Designing a minibinder against agkistrodotoxin

The target is agkistrodotoxin, a neutral phospholipase A2 from Gloydius halys.

Target sequence: NLLQFNKMIKEETGKNAIPFYAFYGCYCGGGGQGKPKDGTDRCCFVHDCCYGRLVNCNTKSDIYSYSLKEGYITCGKGTNCEEQICECDRVAAECFRRNLDTYNNGYMFYRDSKCTETSEEC

Starting binder: QKIDLDDPEEAKAVADEFFKILKKDGPGREYTKEDKEKMVIMIENADDEIKDLIRKTYLEQKAEQAQ

A model of the two together, with the target as the first chain:
């Protein structure tokens, strides 16, 4: 669920999803439009696409099993939805970690109205 | 017990707390009145699951500051 995802993000990046990732760029926090602004925003774009493929799952609220081993996230056993949701979240949290070096504070409160380029498809 | 994020004054208080986090842990850029207004609007318009995460994050931050 979103609380578990927030915990993954905090563990990987040292930053809470709110305020650092919940309003970032064109795709972090609530879906979006346009072209992802940077690597961090692209992590969110891919994560949104990942959730979008899980059409019969409760991606925000379903509780999955996961563990942290020396900075590695491992998704545990569960329902098919739970395992897939966990994988979406794991990939995004690791993606945020890989893109920390280009994280841009100027994108933290980016308006959808500025996301005017052609929307990228999943 | 429950923070009412539809109340403008409560949403503003929550946003102010998050800007303390940004001042402490951010790369030193000052945040504008417009940035604060954006965060308040986004908090007020968040869906219920995101509002629950906002409330939990706010309460954890307040508890850490009270220590």
């Amino acid at each position: 669920n979103l609380l578990q995802f927030n915990k993954m993000i905090k563990e990987e990046t040292g930053k809470n999803a709110i305020p650092f990732y919940a309003f970032y760029g064109c795709y972090c926090g609530g879906g979006g439009q346009g072209k992802p602004k940077d690597g961090t925003d692209r992590c969110c774009f891919v994560h949104d696409c990942c959730y979008g493929r899980l059409v019969n799952c409760n991606t925000k609220s379903d509780i999955y099993s996961y563990s942290l081993k020396e900075g590695y996230i491992t998704c545990g056993k569960g329902t098919n939805c739970e395992e897939q949701i966990c994988e979406c979240d794991r990939v995004a949290a690791e993606c945020f970690r890989r893109n920390l070096d280009t994280y841009n504070n100027g994108y933290m409160f980016y308006r959808d109205s500025k996301c005017t380029e052609t929307s990228e498809e999943c | 017990q429950k923070i009412d994020l539809d109340d403008p004054e409560e949403a503003k208080a929550v946003a102010d707390e998050f800007f303390k986090i940004l001042k402490k842990d951010g790369p030193g850029r000052e945040y504008t009145k417009e940035d604060k207004e954006k965060m308040v609007i986004m908090i007020e318009n968040a869906d219920d699951e995101i509002k629950d995460l906002i409330r939990k994050t706010y309460l954890e931050q307040k508890a850490e500051q009270a220590q």

Every structure and outcome here comes from computational prediction, with no laboratory measurement behind it.

1. Consider I50->M. Does it raise, lower, or preserve binding? It raises predicted binding. In the binder's third helix, I50 only grazes target L2, I18 and G29. Methionine settles against target L2, as does binder L53, so its longer, flexible chain probably reaches this hydrophobic spot better. This mutant becomes the baseline.

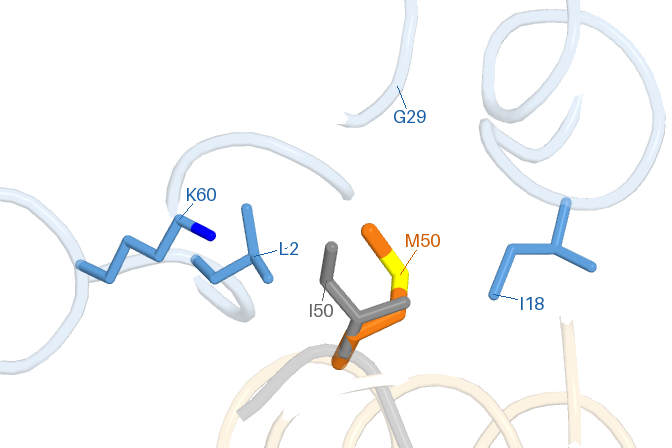
I50->M near target L2, I18 and G29, with the old side chain gray, the new one orange and target residues blue. Only one of the repeated predictions is pictured each time, with dashes for its possible hydrogen bonds; the text goes by what most predictions agree on, which may be fewer bonds.

2. Could P27->Y + R29->T weaken the interaction? Unlikely; it is predicted to stay similar. Both loop positions lose touch with target N105, but the tyrosine hydrogen-bonds to target K15 and leans on F20. The gains and losses may cancel, and the baseline stays.

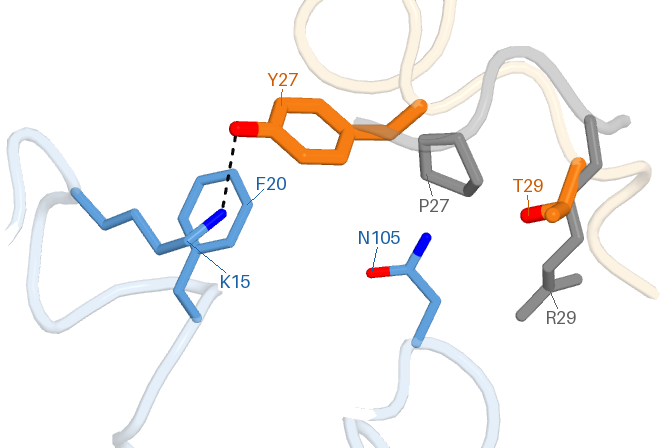
P27->Y + R29->T with target K15, F20 and N105.

3. How does I21->L affect recognition of the target? Predicted recognition suffers. In the first helix, I21 rests against target P19 and F20. The mutant cannot be placed reliably, so its contacts offer no explanation, though side-chain shape may matter here. Isoleucine stays.

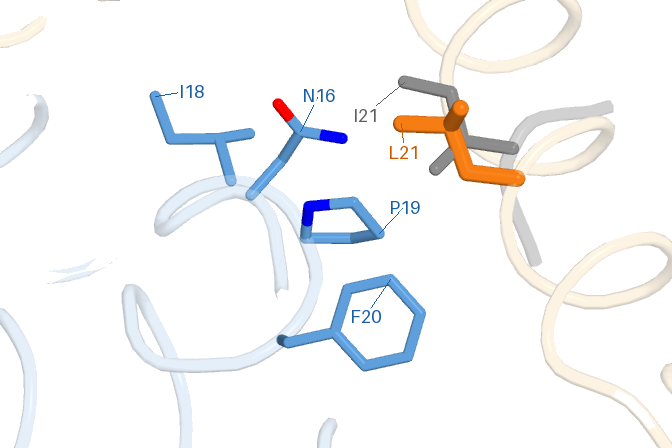
I21->L with target N16, I18, P19 and F20.

4. Consider D25->L + D35->T + M39->W. Does binding rise, fall, or hold? Predicted binding falls sharply. In the baseline, D25 brushes target F20, while second-helix D35 meets target F109 and M39 meets both F23 and F109. Tryptophan might crowd this aromatic patch, but the mutant's placement is too uncertain to tell. All three mutations are dropped.

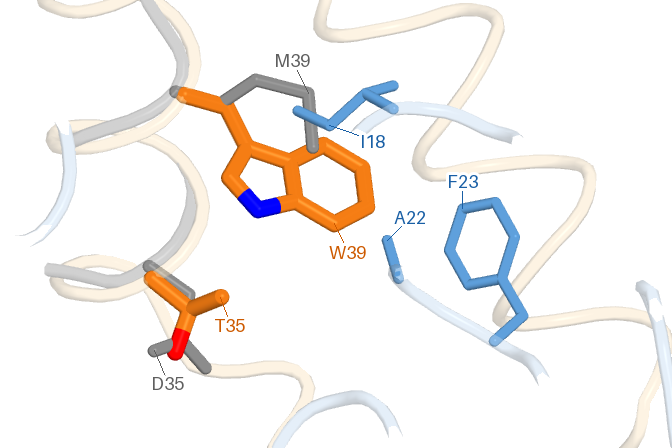
M39->W + D35->T near target I18, A22 and F23, with the old binder overlaid on the new pose.

5. Could G26->N + A46->R weaken the interaction? Unlikely; it is predicted to become much stronger. Loop residue A46 has no steady partner, whereas arginine hydrogen-bonds to the backbone of target A22 and G29 and lies along G29 and G30. Its long chain and hydrogen-bond donors suit exposed backbone. Binder N26 only skims target N105, but nearby D25 gains a salt bridge to target K15, and R29 a hydrogen bond to target N105. Either mutation may contribute, and both enter the baseline.

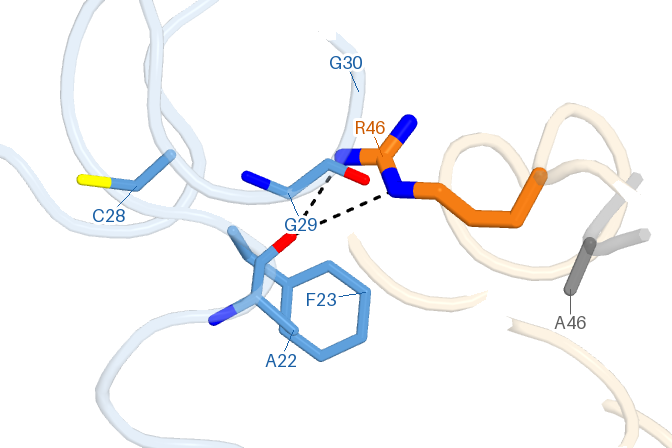
A46->R with target A22, F23, G29 and G30.

6. What does D35->L + E49->W + L53->W do to recognition? It suffers badly in the prediction. L35 still touches target F109. In the third helix, W49 spreads from target K60 onto L2, G29 and G30, and W53 hydrogen-bonds to target N6. However, binder F19 and I21 lose contacts and D25 loses its salt bridge, suggesting that the added bulk unseats the first helix. The baseline stands.

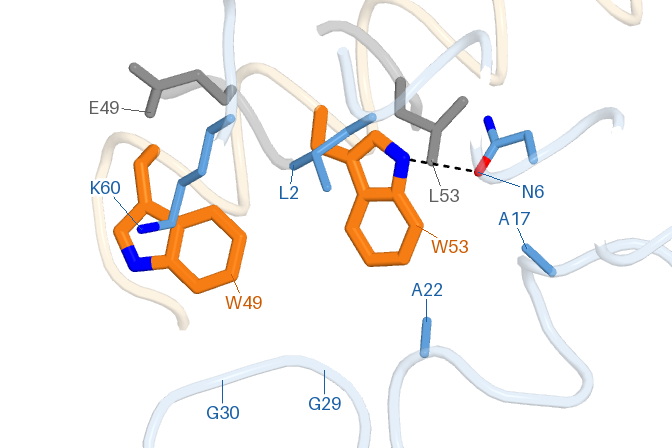
L53->W + E49->W with target L2, N6, G29 and K60.

7. Consider F19->I + R29->Y + E49->D. Does it raise, lower, or preserve binding? It preserves predicted binding. I19 no longer reaches target F109, while D49 stays against target K60. Y29 gives up a hydrogen bond to target N105, but binder N26 and Y31 form their own, perhaps compensating. The mutations are not kept.

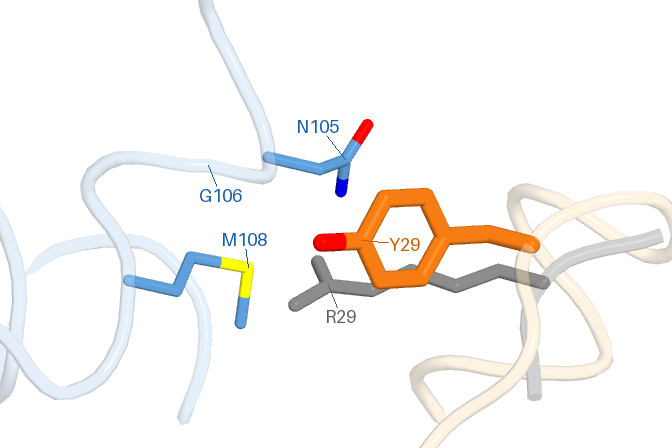
R29->Y with target N105, G106 and M108.

8. Could L53->A weaken the interaction? Unlikely; computed binding stays similar. Leucine touches target L3, N6 and I18, whereas alanine touches target L2. Binder M50 picks up the contact with target I18, which may explain why the larger side chain is dispensable. The baseline keeps L53.

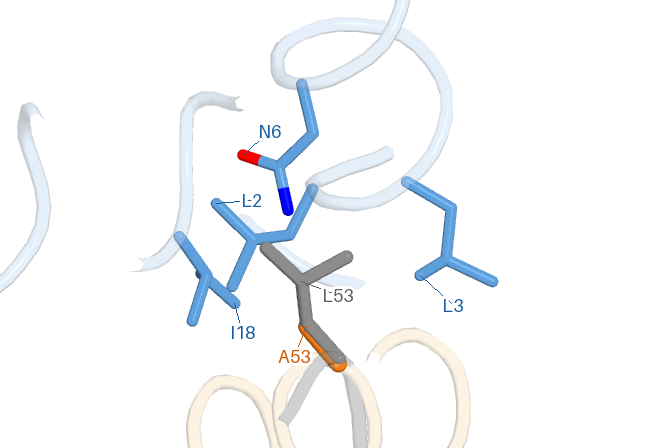
L53->A with target L2, L3, N6 and I18.

9. How does recognition respond to R46->T + E49->L? It is predicted to suffer greatly. L49 stays against target K60 and adds S61, but T46 has no lasting contact. Threonine is probably too short to replace arginine's bonds to the backbone of target A22 and G29, although the two mutations' effects cannot be separated. Neither is kept.

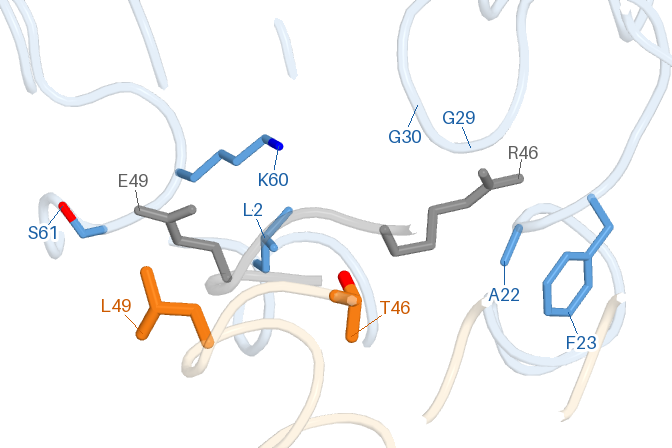
R46->T + E49->L with target A22, G29, K60 and S61.

10. Consider E49->M + L53->T. Does binding rise, fall, or hold? Predicted binding holds. M49 lies against target K60 and S61, while T53 keeps target L3 and trades N6 and I18 for L2. A negative charge at 49 seems optional, though a new salt bridge from binder E60 to target K7 could mask a cost. The baseline is unchanged.

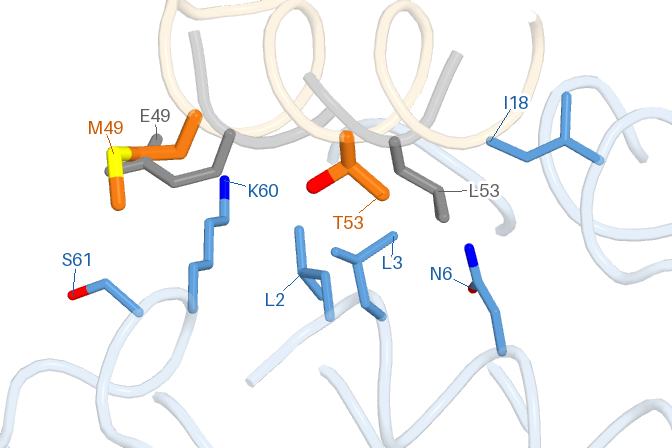
L53->T + E49->M with target L2, L3, K60 and S61.

11. Could F18->V + F19->I weaken the interaction? Yes, the predicted weakening is large. In the first helix, V18 keeps target P19 but swaps I18 for F109, which binder I19 no longer reaches. Binder I21 and L22 also leave target F20, and the D25 salt bridge breaks. The aromatic rings may help seat this helix, and both stay.

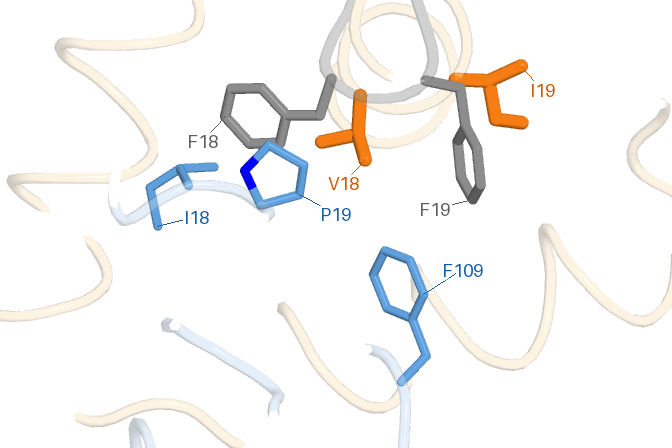
F18->V + F19->I with target I18, P19 and F109.

12. What is the effect of L22->V + K38->V + T57->S on recognition? Modelled recognition drops steeply. First-helix L22 spans target P19, F20 and M108, but the shorter valine reaches only M108. V38 still meets target F109, and S57 adds a hydrogen bond to the backbone of target I18. Lost hydrophobic coverage at 22 is a plausible cause, though it is not tested alone. The mutant is set aside.

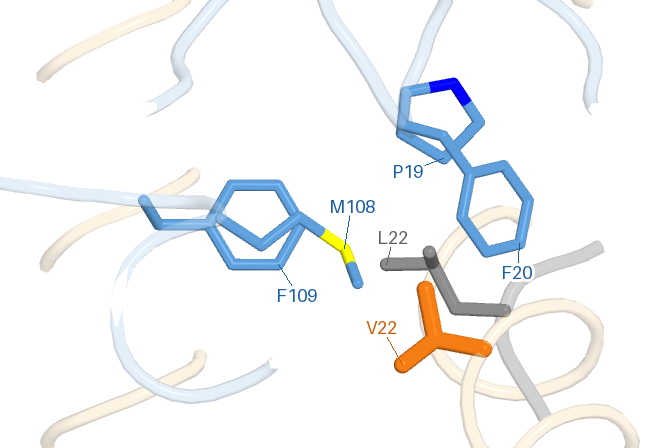
L22->V with target P19, F20, M108 and F109.

13. Consider F18->V + K38->E. Does it raise, lower, or preserve binding? It greatly lowers predicted binding. In the second helix, E38 turns a like-charge pairing with target R111 into a salt bridge, and V18 still touches target I18 and P19, so these contacts do not explain the drop. As in mutant 11, binder I21 and L22 leave target F20, hinting that F18 supports its neighbours. The baseline stays.

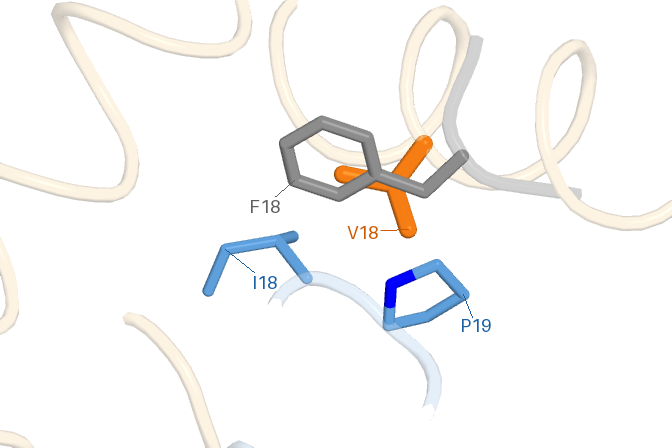
F18->V with target I18 and P19.

14. Could F19->R weaken the interaction? Yes, it is predicted to. Position 19 loses its contact with target F109, as do binder Y31 and D35. Isoleucine also loses that contact in mutant 7 at no net cost, so the trouble may be the added charge or the wider disturbance. F19 is retained.

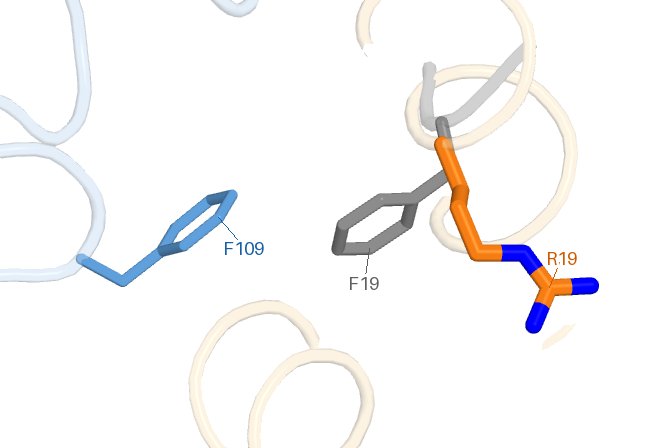
F19->R with target F109.

15. How does F19->K + R46->S affect recognition? It is expected to suffer severely. K19 loses target F109, and S46 merely grazes target F23, without arginine's backbone hydrogen bonds. These losses echo mutants 14 and 9, so both mutations probably contribute. Neither is carried forward.

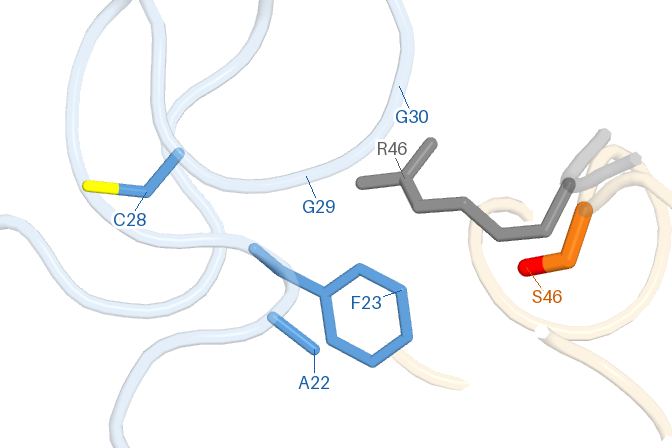
R46->S with target A22, F23, G29 and G30.

16. Consider E17->V + M42->K + E49->D. Does binding rise, fall, or hold? Predicted binding rises. Position 17 makes no steady contact either way, and D49 remains against target K60. In the second helix, K42 keeps methionine's contacts with target F23, F109 and Y110, while adding hydrogen bonds to the backbone of F23, G25 and Y110 and a salt bridge to D112. Binder R46 now pairs with target D112 too. Lysine's greasy stem and charged tip appear to suit this site, though its effect is not isolated. All three mutations join the baseline.

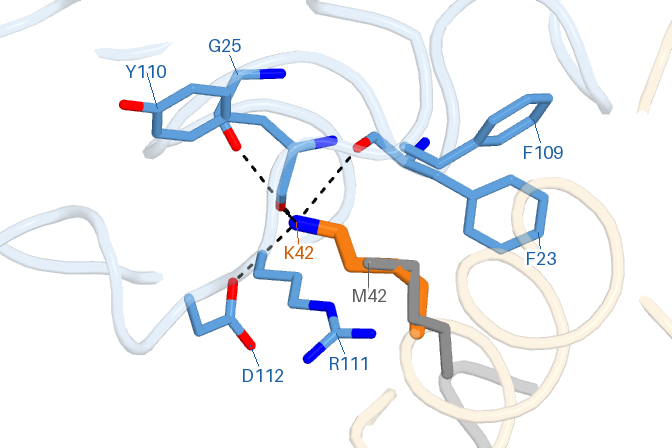
M42->K with target F23, G25, F109, Y110 and D112.

The best design is mutant 16, which carries E17->V + G26->N + M42->K + A46->R + E49->D + I50->M and is predicted to bind far better than the starting binder.

Final binder: QKIDLDDPEEAKAVADVFFKILKKDNPGREYTKEDKEKMVIKIENRDDDMKDLIRKTYLEQKAEQAQ

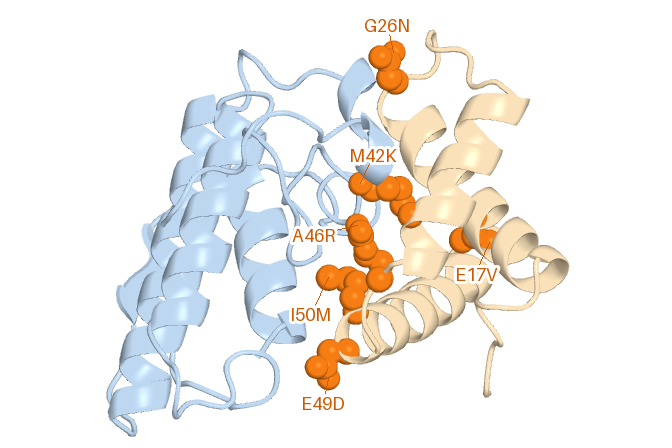
The final complex, with the target pale blue, the binder pale orange and side chains that differ from the start as orange spheres.

The predictions favor a hydrophobic face over target I18, P19, F20, F23 and F109, supplied by binder F18, F19, I21, L22 and M39. They prefer isoleucine to leucine at 21 and methionine to isoleucine at 50. Evidence from combined mutations also favors long, positive side chains at 42 and 46, which reach target D112 and the backbone around target F23. Around this core, binder D25 and D47 pair with target K15 and K60, and R29 hydrogen-bonds to target N105.

Binder positions 29, 49 and 53 are more forgiving. The predictions argue against a positive charge at 19 and, with less certainty about the individual culprit, against shortening 18, 22 or 46, or placing tryptophan at 39 or at 49 and 53 together. New local contacts appear to be worth little when they disturb the fit of the first helix.